A nanobody against ribonuclease Z

The starting design was a 125-residue nanobody that lay against strands and loops of ribonuclease Z from Enterobacteriaceae, touching it through CDR2, the adjoining framework and CDR3. Nothing was measured in a lab: all structures and outcomes here were computed.

Target sequence: MPRGADILVHEAVHVPSVAKLADSIGNGKTLAEAIASHHTTIEDVGKIAREAHVKKLVLSHLVPATVTDDVWQQEAMKNYQGPVIVGHDNMTINVP

Starting nanobody: QVQLVESGGGVVQTGDSLMLSCTVSGHTSSINELGWFRQTPRKQREFVAAISADDGLTIYGNSVKGRFTVSRDNAKNMVYLRMNSLKPEDTAVYFCAVTTNQHYGVDLPSDYDYWGQGTQVTVSS

Here is the predicted structure of the unmutated complex.
């Protein structure tokens, strides 16, 4: 975990939305648990950013794709008060 | 309030380079992100590139990655878009835009609060 870094780029999963999607295909709890075990929850990403004292959080490779930018930002902000950029697959981010 | 004026558009040939400029004035200390968009007739504005005011982080749409460079000159309150290896598909009206929001997306027109009037770039085959 980087400490004192100016910018943190991190993946995230929104577990409630994964569970909802997984329920629509008939095995939601098991699928959601498998996905969560391979990803960092957005809540934990926020805690990592706060504990590392980063000046900016950049979210990249976000699961699932159905979650809106506002939701990602709101969930991160539960634990992290700095700027949050939500990245998408159609962009390339260059950290200076 | 923030005012934006683009310049540097024109007609060029395929393979040429062009640099667009955006003069930013007003309450510039509140700006958090500066971006470039482009629009062709009958299409929505397409994200091109953005630069963060605080740390200089740059973001590019995949269609321009490796060809375009966004930069800024804080002393002059200028934002630039250097466009290399231009193609006919790059023909568009180019807009600069800024947001003053602390928590922001970067690649949608709705992410930005203030807009310039646009400058035309035309790339001939």
């Amino acid at each position: 975990m980087p400490r004192g870094a100016d910018i943190l780029v991190h993946e995230a999963v929104h577990v409630p939305s994964v569970a909802k999607l997984a329920d629509s295909i008939g095995n939601g709890k098991t699928l959601a648990e498998a996905i969560a075990s391979h990803h960092t929850t957005i809540e934990d990403v926020g805690k990592i950013a706060r504990e590392a004292h980063v000046k900016k959080l950049v979210l990249s490779h976000l699961v699932p794709a159905t979650v809106t930018d506002d939701v990602w930002q709101q969930e991160a902000m539960k634990n992290y008060q700095g700027p949050v950029i939500v990245g998408h697959d159609n962009m390339t981010i260059n950290v200076p | 309030q923030v005012q934006l004026v683009e310049s540097g558009g024109g007609v060029v040939q395929t393979g040429d380079s062009l640099m667009l400029s955006c003069t930013v004035s007003g309450h510039t200390s509140s700006i958090n992100e500066l971006g470039w968009f482009r629009q062709t007739p009958r299409k929505q504005r397409e994200f091109v590139a953005a630069i963060s005011a605080d740390d200089g982080l740059t973001i590019y749409g995949n269609s321009v990655k490796g060809r375009f460079t966004v930069s800024r000159d804080n002393a002059k309150n200028m934002v630039y878009l250097r466009m290399n290896s231009l193609k006919p598909e790059d023909t568009a009206v180019y807009f600069c835009a800024v947001t003053t929001n602390q928590h922001y997306g970067v690649d949608l027109p709705s992410d930005y609060d203030y807009w310039g009037q646009g400058t035309q770039v035309t790339v001939s085959s």

Numbering runs sequentially along each chain rather than following an antibody scheme. In the starting model, the binder's Ser52, Asp54 and Asp55 gathered around target Lys56. Binder Thr58, Tyr60 and Asn62 paired backbone to backbone with target Asn94, Thr92 and Asn90, while binder Leu57 and Ile59 both rested on target Ile93. CDR3 reached across target Met77, Ile85 and Met91. Each variant was built on the best design so far, called the template, and compared with it. Swaps always name binder residues.

The first swap was Tyr104→Leu in CDR3, where the tyrosine had hydrogen-bonded to target Lys56 and leaned on Ile85. Once it was made, the binder was predicted to grip about as tightly as the template, and it was not kept. The leucine lost both contacts, but its backbone bonded to target Gln73, suggesting that the loop could compensate.

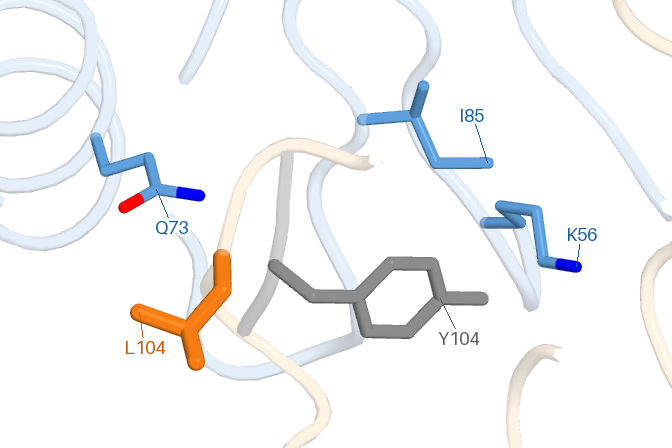
Tyr104→Leu with target Lys56, Gln73 and Ile85, showing the old side chain in gray, the new one in orange and the target's residues in blue. Here and below, any dashes link polar atoms that lie close in one sampled model; the discussion ignores those that don't recur across predictions.

Asp107→Glu lengthened a CDR3 acid that bonded to target His88, touched Met91 and sat near the like charge of Asp69. With this swap, predicted affinity stayed put, as did the template. The glutamate avoided target Asp69 but gave up the hydrogen bond, perhaps an even trade.

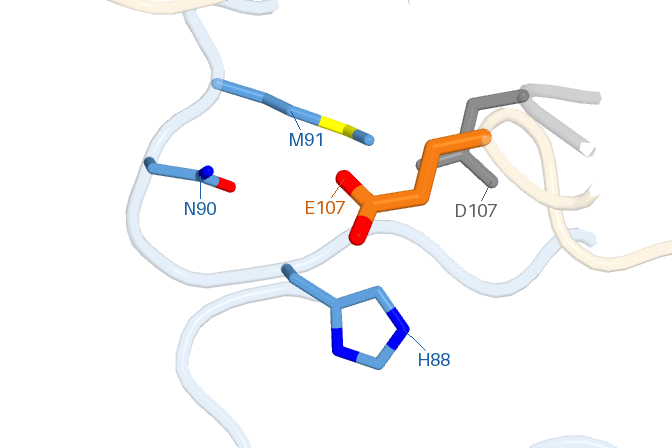
Asp107→Glu beside target His88, Asn90 and Met91.

Gln102→Arg and Ser110→Arg came together in CDR3. The glutamine had only grazed target Pro83, and the serine had no consistent partner. Incorporating the pair boosted predicted affinity, and both entered the template. Arg102 still just grazed target Pro83, and Arg110 brushed Asp70. Positive charge may have suited the acidic patch there, but such faint contacts explained little, and neither swap was tried alone.

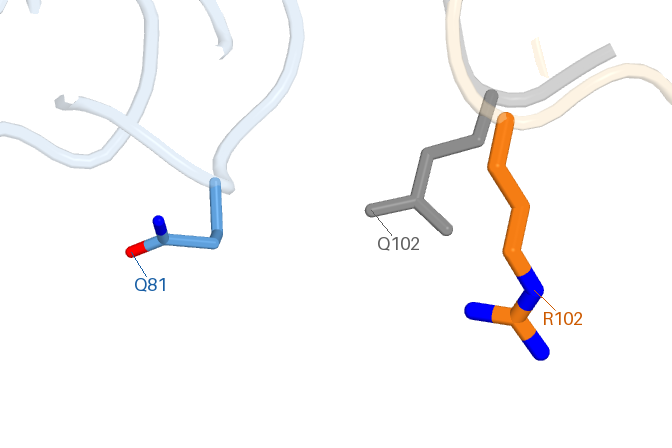
Gln102→Arg near target Gln81.

Ile59→Arg replaced a CDR2 side chain nestled among target Ile85, Met91 and Ile93. It seemed to leave modelled affinity lower and was dropped. The arginine kept the latter two contacts but lost Ile85, and its charge was probably unwelcome on this hydrophobic surface.

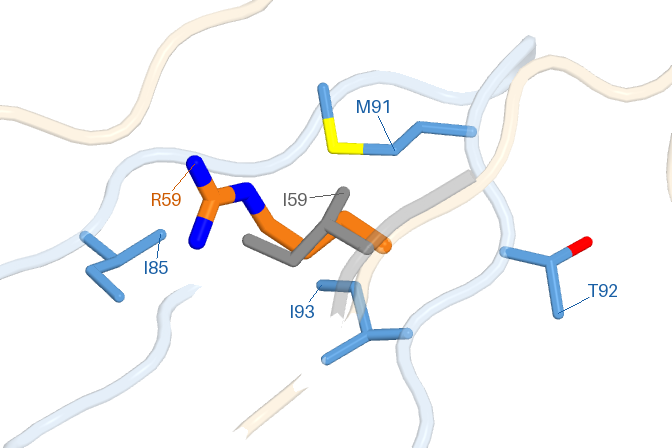
Ile59→Arg with target Ile85, Met91, Thr92 and Ile93.

His103→Val changed a CDR3 residue lying against target Met77. Carrying it, the binder formed a predicted interaction far stronger than the template's, and this variant took over as template. The valine touched target Gln73, Met77 and Val84, and the neighbouring Arg102 now bonded to the backbone of target Gln81 and Gly82. A compact hydrophobic side chain likely fitted between helix and strand better than the polar ring, letting the loop settle.

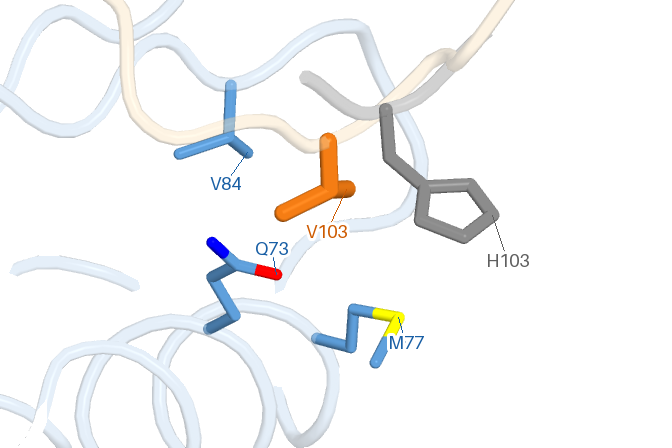
His103→Val among target Gln73, Met77 and Val84.

Gly56→Glu added a side chain where CDR2 had made only glancing contact with target Pro96. Within the binding region, this swap strongly disfavored predicted binding and was discarded. The binder could no longer be placed reliably, so there were no contacts to interpret. The turn may have needed glycine's flexibility, or may have tolerated a third consecutive acid poorly.

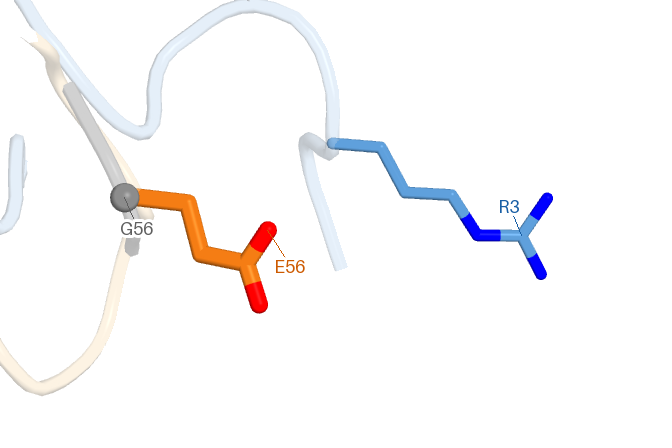
Gly56→Glu with target Arg3.

Asp55→Trp removed a CDR2 acid that formed a salt bridge with target Lys56 and touched Ile7. Once it was made, the binder was expected to grip far more loosely, and the template stood. Its position on the target again became uncertain. Trading a charge partner for a bulky ring was a plausible cause.

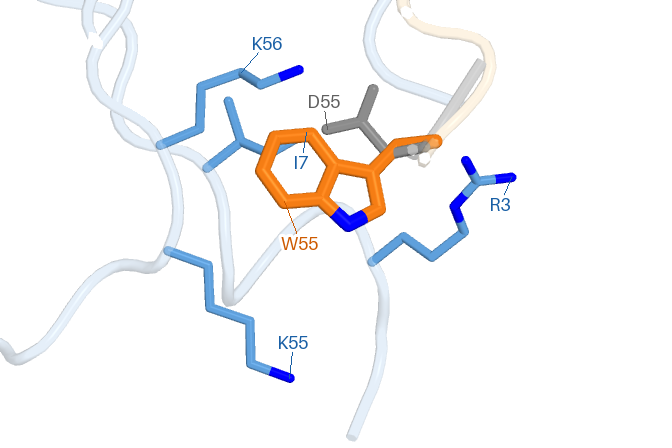
Asp55→Trp laid onto the earlier design's pose, with target Arg3, Ile7, Lys55 and Lys56.

The next variant combined Gly56→Glu with Tyr104→Asn. In the template, the glycine skimmed target Pro96, while the tyrosine covered Ile85 and paired its backbone with Val84 and Val86. With both swaps, predicted affinity decreased sharply, and neither was retained. No dependable binding arrangement emerged. Since Gly56→Glu had done the same alone, the asparagine's effect remained unknown.

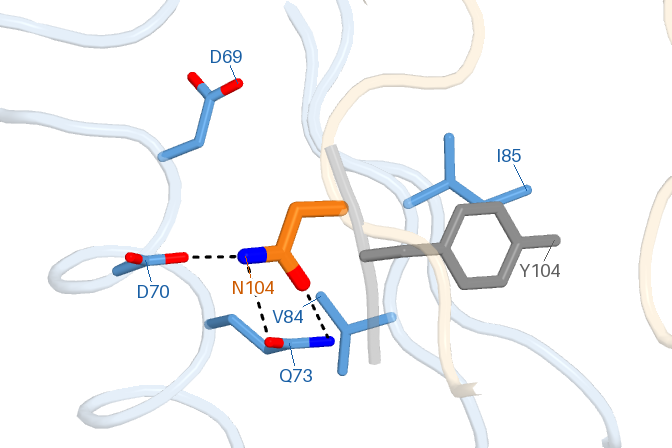
Tyr104→Asn with target Asp69, Asp70, Gln73, Val84 and Ile85.

Gly105→Ser altered a CDR3 position in faint contact with target Gln73 and Val86. Incorporating it raised computed affinity, and it joined the template. The serine sat against target Asp69 and hydrogen-bonded to both Asp69 and Gln73. A small hydroxyl group apparently reached these polar helix residues without crowding the loop.

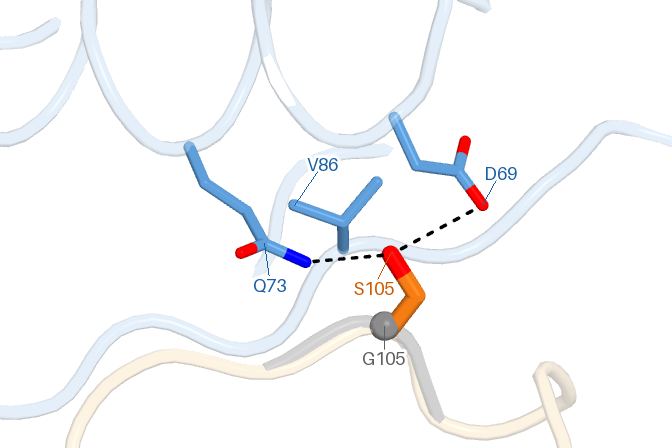
Gly105→Ser with target Asp69, Gln73 and Val86.

Asn32→Tyr enlarged a CDR1 residue that had no lasting contact with the target. It appeared to leave predicted affinity where it was and was not carried forward. The ring reached target Pro83, but this peripheral contact seemingly added little.

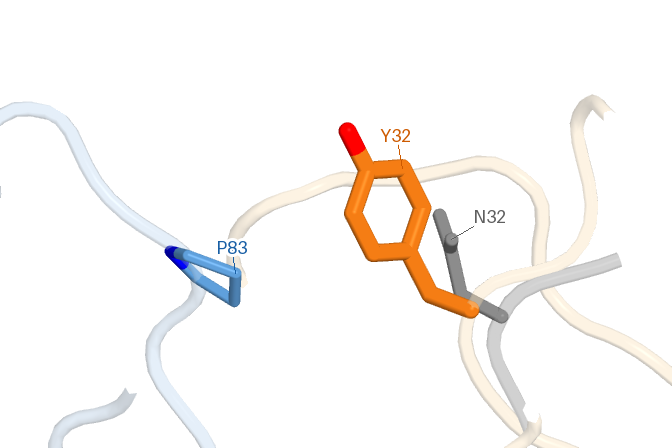
Asn32→Tyr beside target Pro83.

Leu108→Arg replaced a CDR3 residue that hardly met target Asp69. Carrying the arginine, the binder formed a stronger modelled interaction than the template did, and the swap was adopted. Arg108 made a salt bridge with target Asp70. With no other contact changing, pairing charges at this acidic end of the helix was the likely reason.

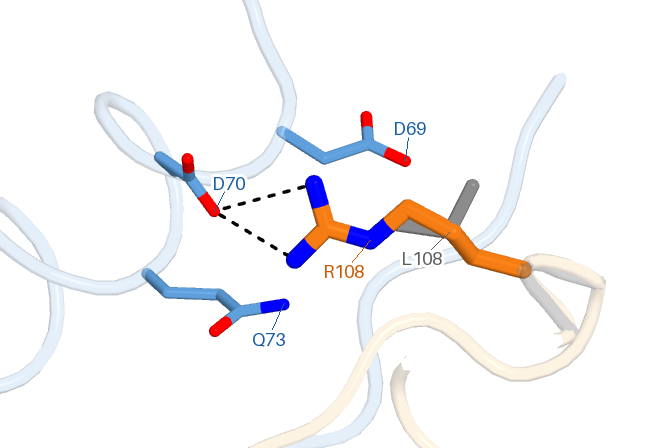
Leu108→Arg with target Asp69, Asp70 and Gln73.

Val103→Ile and Asp111→Tyr were made together in CDR3. The valine had touched target Gln73, Met77 and Val84, and the aspartate had bonded to Gln73. The pair strongly disfavored binding in the prediction and was set aside. Both positions kept their partners, and Tyr111 added a bond to target Asp70, but Arg102 lost its packing on target Gly82 and Pro83 and its backbone pairing with Val84. Extra bulk may have shifted the loop, though neither swap could be singled out.

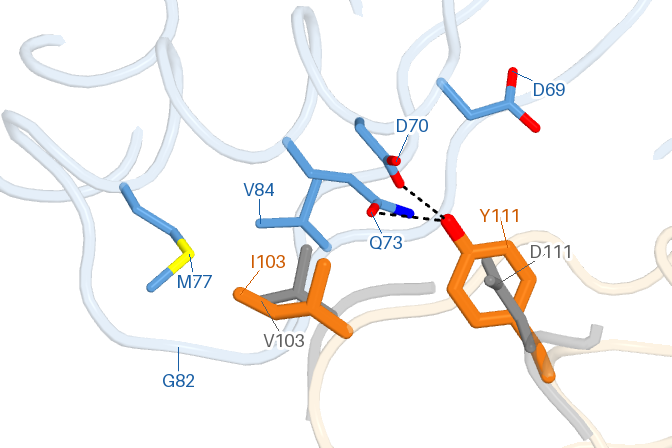
Val103→Ile and Asp111→Tyr with target Asp69, Asp70, Gln73, Met77, Gly82 and Val84.

Ile59→Thr shortened the CDR2 side chain, which at this stage rested on target Met91 and Ile93. Once it was made, the predicted grip was looser, so isoleucine stayed. The threonine touched the same residues but presumably offered them less hydrophobic surface. Farther off, Arg102 lost its bonds to target Gly82 and Val84.

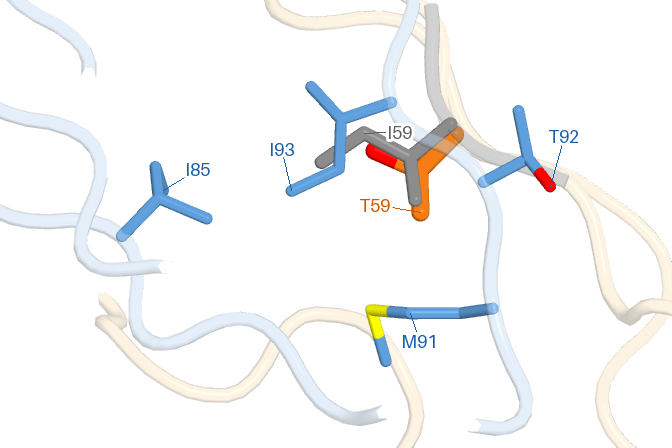
Ile59→Thr with target Ile85, Met91, Thr92 and Ile93.

Ser105→Met exchanged the CDR3 hydroxyl bonded to target Asp69 and Gln73 for a long nonpolar chain. With this swap, expected affinity fell steeply, and the serine was retained. The methionine lay against target Asp69, Val86 and His88 but made neither hydrogen bond. Since even glycine had given no such steep deficit relative to serine, crowding probably contributed too.

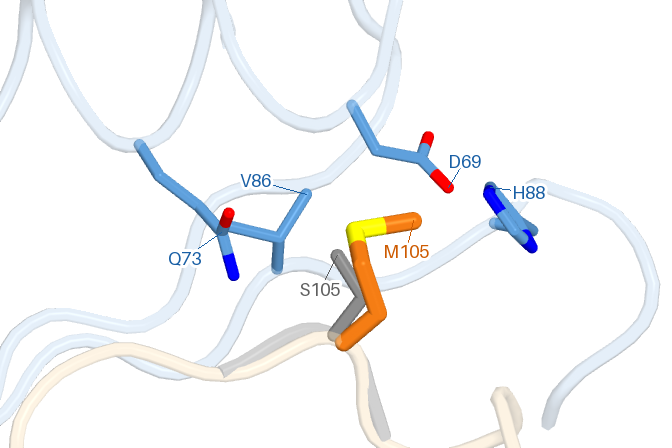
Ser105→Met with target Asp69, Gln73, Val86 and His88.

Ile59→Phe put a ring where the isoleucine met target Met91 and Ile93. Incorporating it reduced predicted affinity, leaving the template unchanged. The ring reached target Ile85 and kept Ile93 but lost Met91, while binder Leu57 left target Ile7 and binder Asn62 lost its bond to target Thr92. Shape therefore seemed to matter here as well as hydrophobicity.

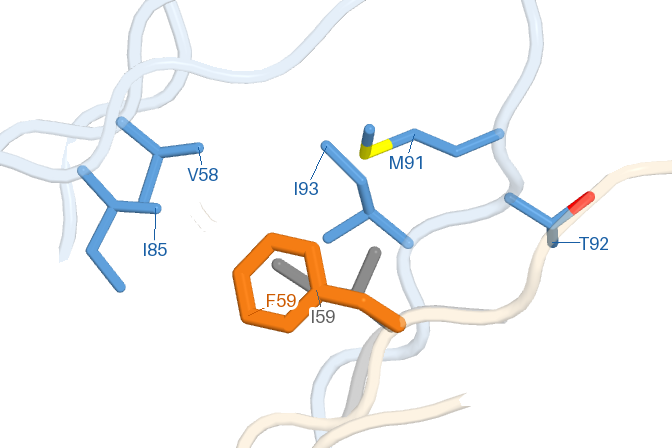
Ile59→Phe with target Val58, Ile85, Met91, Thr92 and Ile93.

Asp55→Glu was paired with Tyr104→Phe. The aspartate had engaged target Lys56 and Ile7, and the tyrosine had lain on Ile85 while pairing with the backbone of Val84 and Val86. Together they seemed to leave computed affinity where it was, and neither was kept. All those contacts survived, suggesting that the acid's exact length and the ring's hydroxyl mattered little.

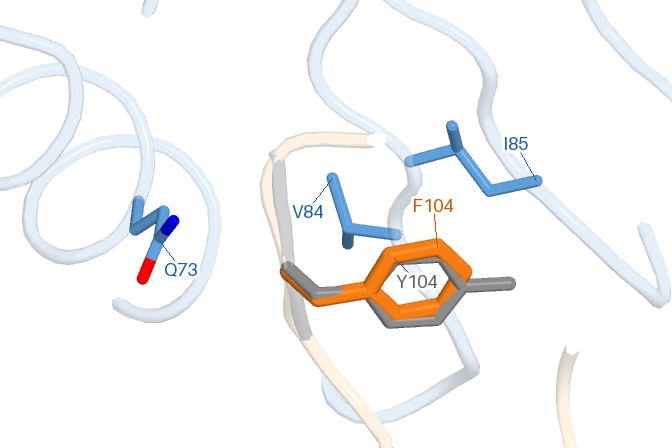
Tyr104→Phe with target Gln73, Val84 and Ile85.

The best design overall carried Gln102→Arg, His103→Val, Gly105→Ser, Leu108→Arg and Ser110→Arg, all in CDR3. It was predicted to bind far better than the starting design, and its interface was modelled with confidence.

Final nanobody: QVQLVESGGGVVQTGDSLMLSCTVSGHTSSINELGWFRQTPRKQREFVAAISADDGLTIYGNSVKGRFTVSRDNAKNMVYLRMNSLKPEDTAVYFCAVTTNRVYSVDRPRDYDYWGQGTQVTVSS

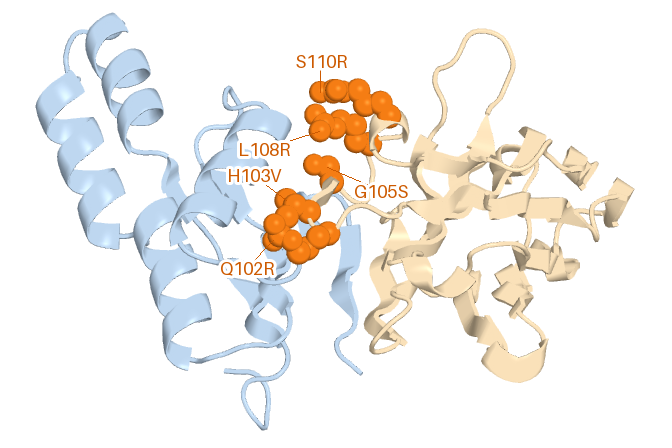
The final complex, with the target in pale blue, the binder in pale orange and the side chains that differ from the start as orange spheres.

For this target, the predictions favored a binder with two stretches of backbone pairing: positions 58, 60 and 62 along target Asn94, Thr92 and Asn90, and positions 102, 104 and 106 along target Val84 and Val86. In CDR2 they favored keeping acids facing target Lys56, glycine at 56, and isoleucine at 59 on target Met91 and Ile93. In CDR3 they favored a compact valine at 103 against target Met77 and Val84, a small hydrogen-bonding serine at 105 for target Asp69 and Gln73, and arginine at 108 for target Asp70. Arg110 also bridged to target Asp70 in the final model, though its contribution was never separated from that of Arg102. Binder positions 32, 104 and 107 tolerated some change without predicted gain. The predictions argued against tryptophan at 55, glutamate at 56, charged, polar or aromatic replacements at 59, a long nonpolar chain at 105, and enlarging 103 and 111 together.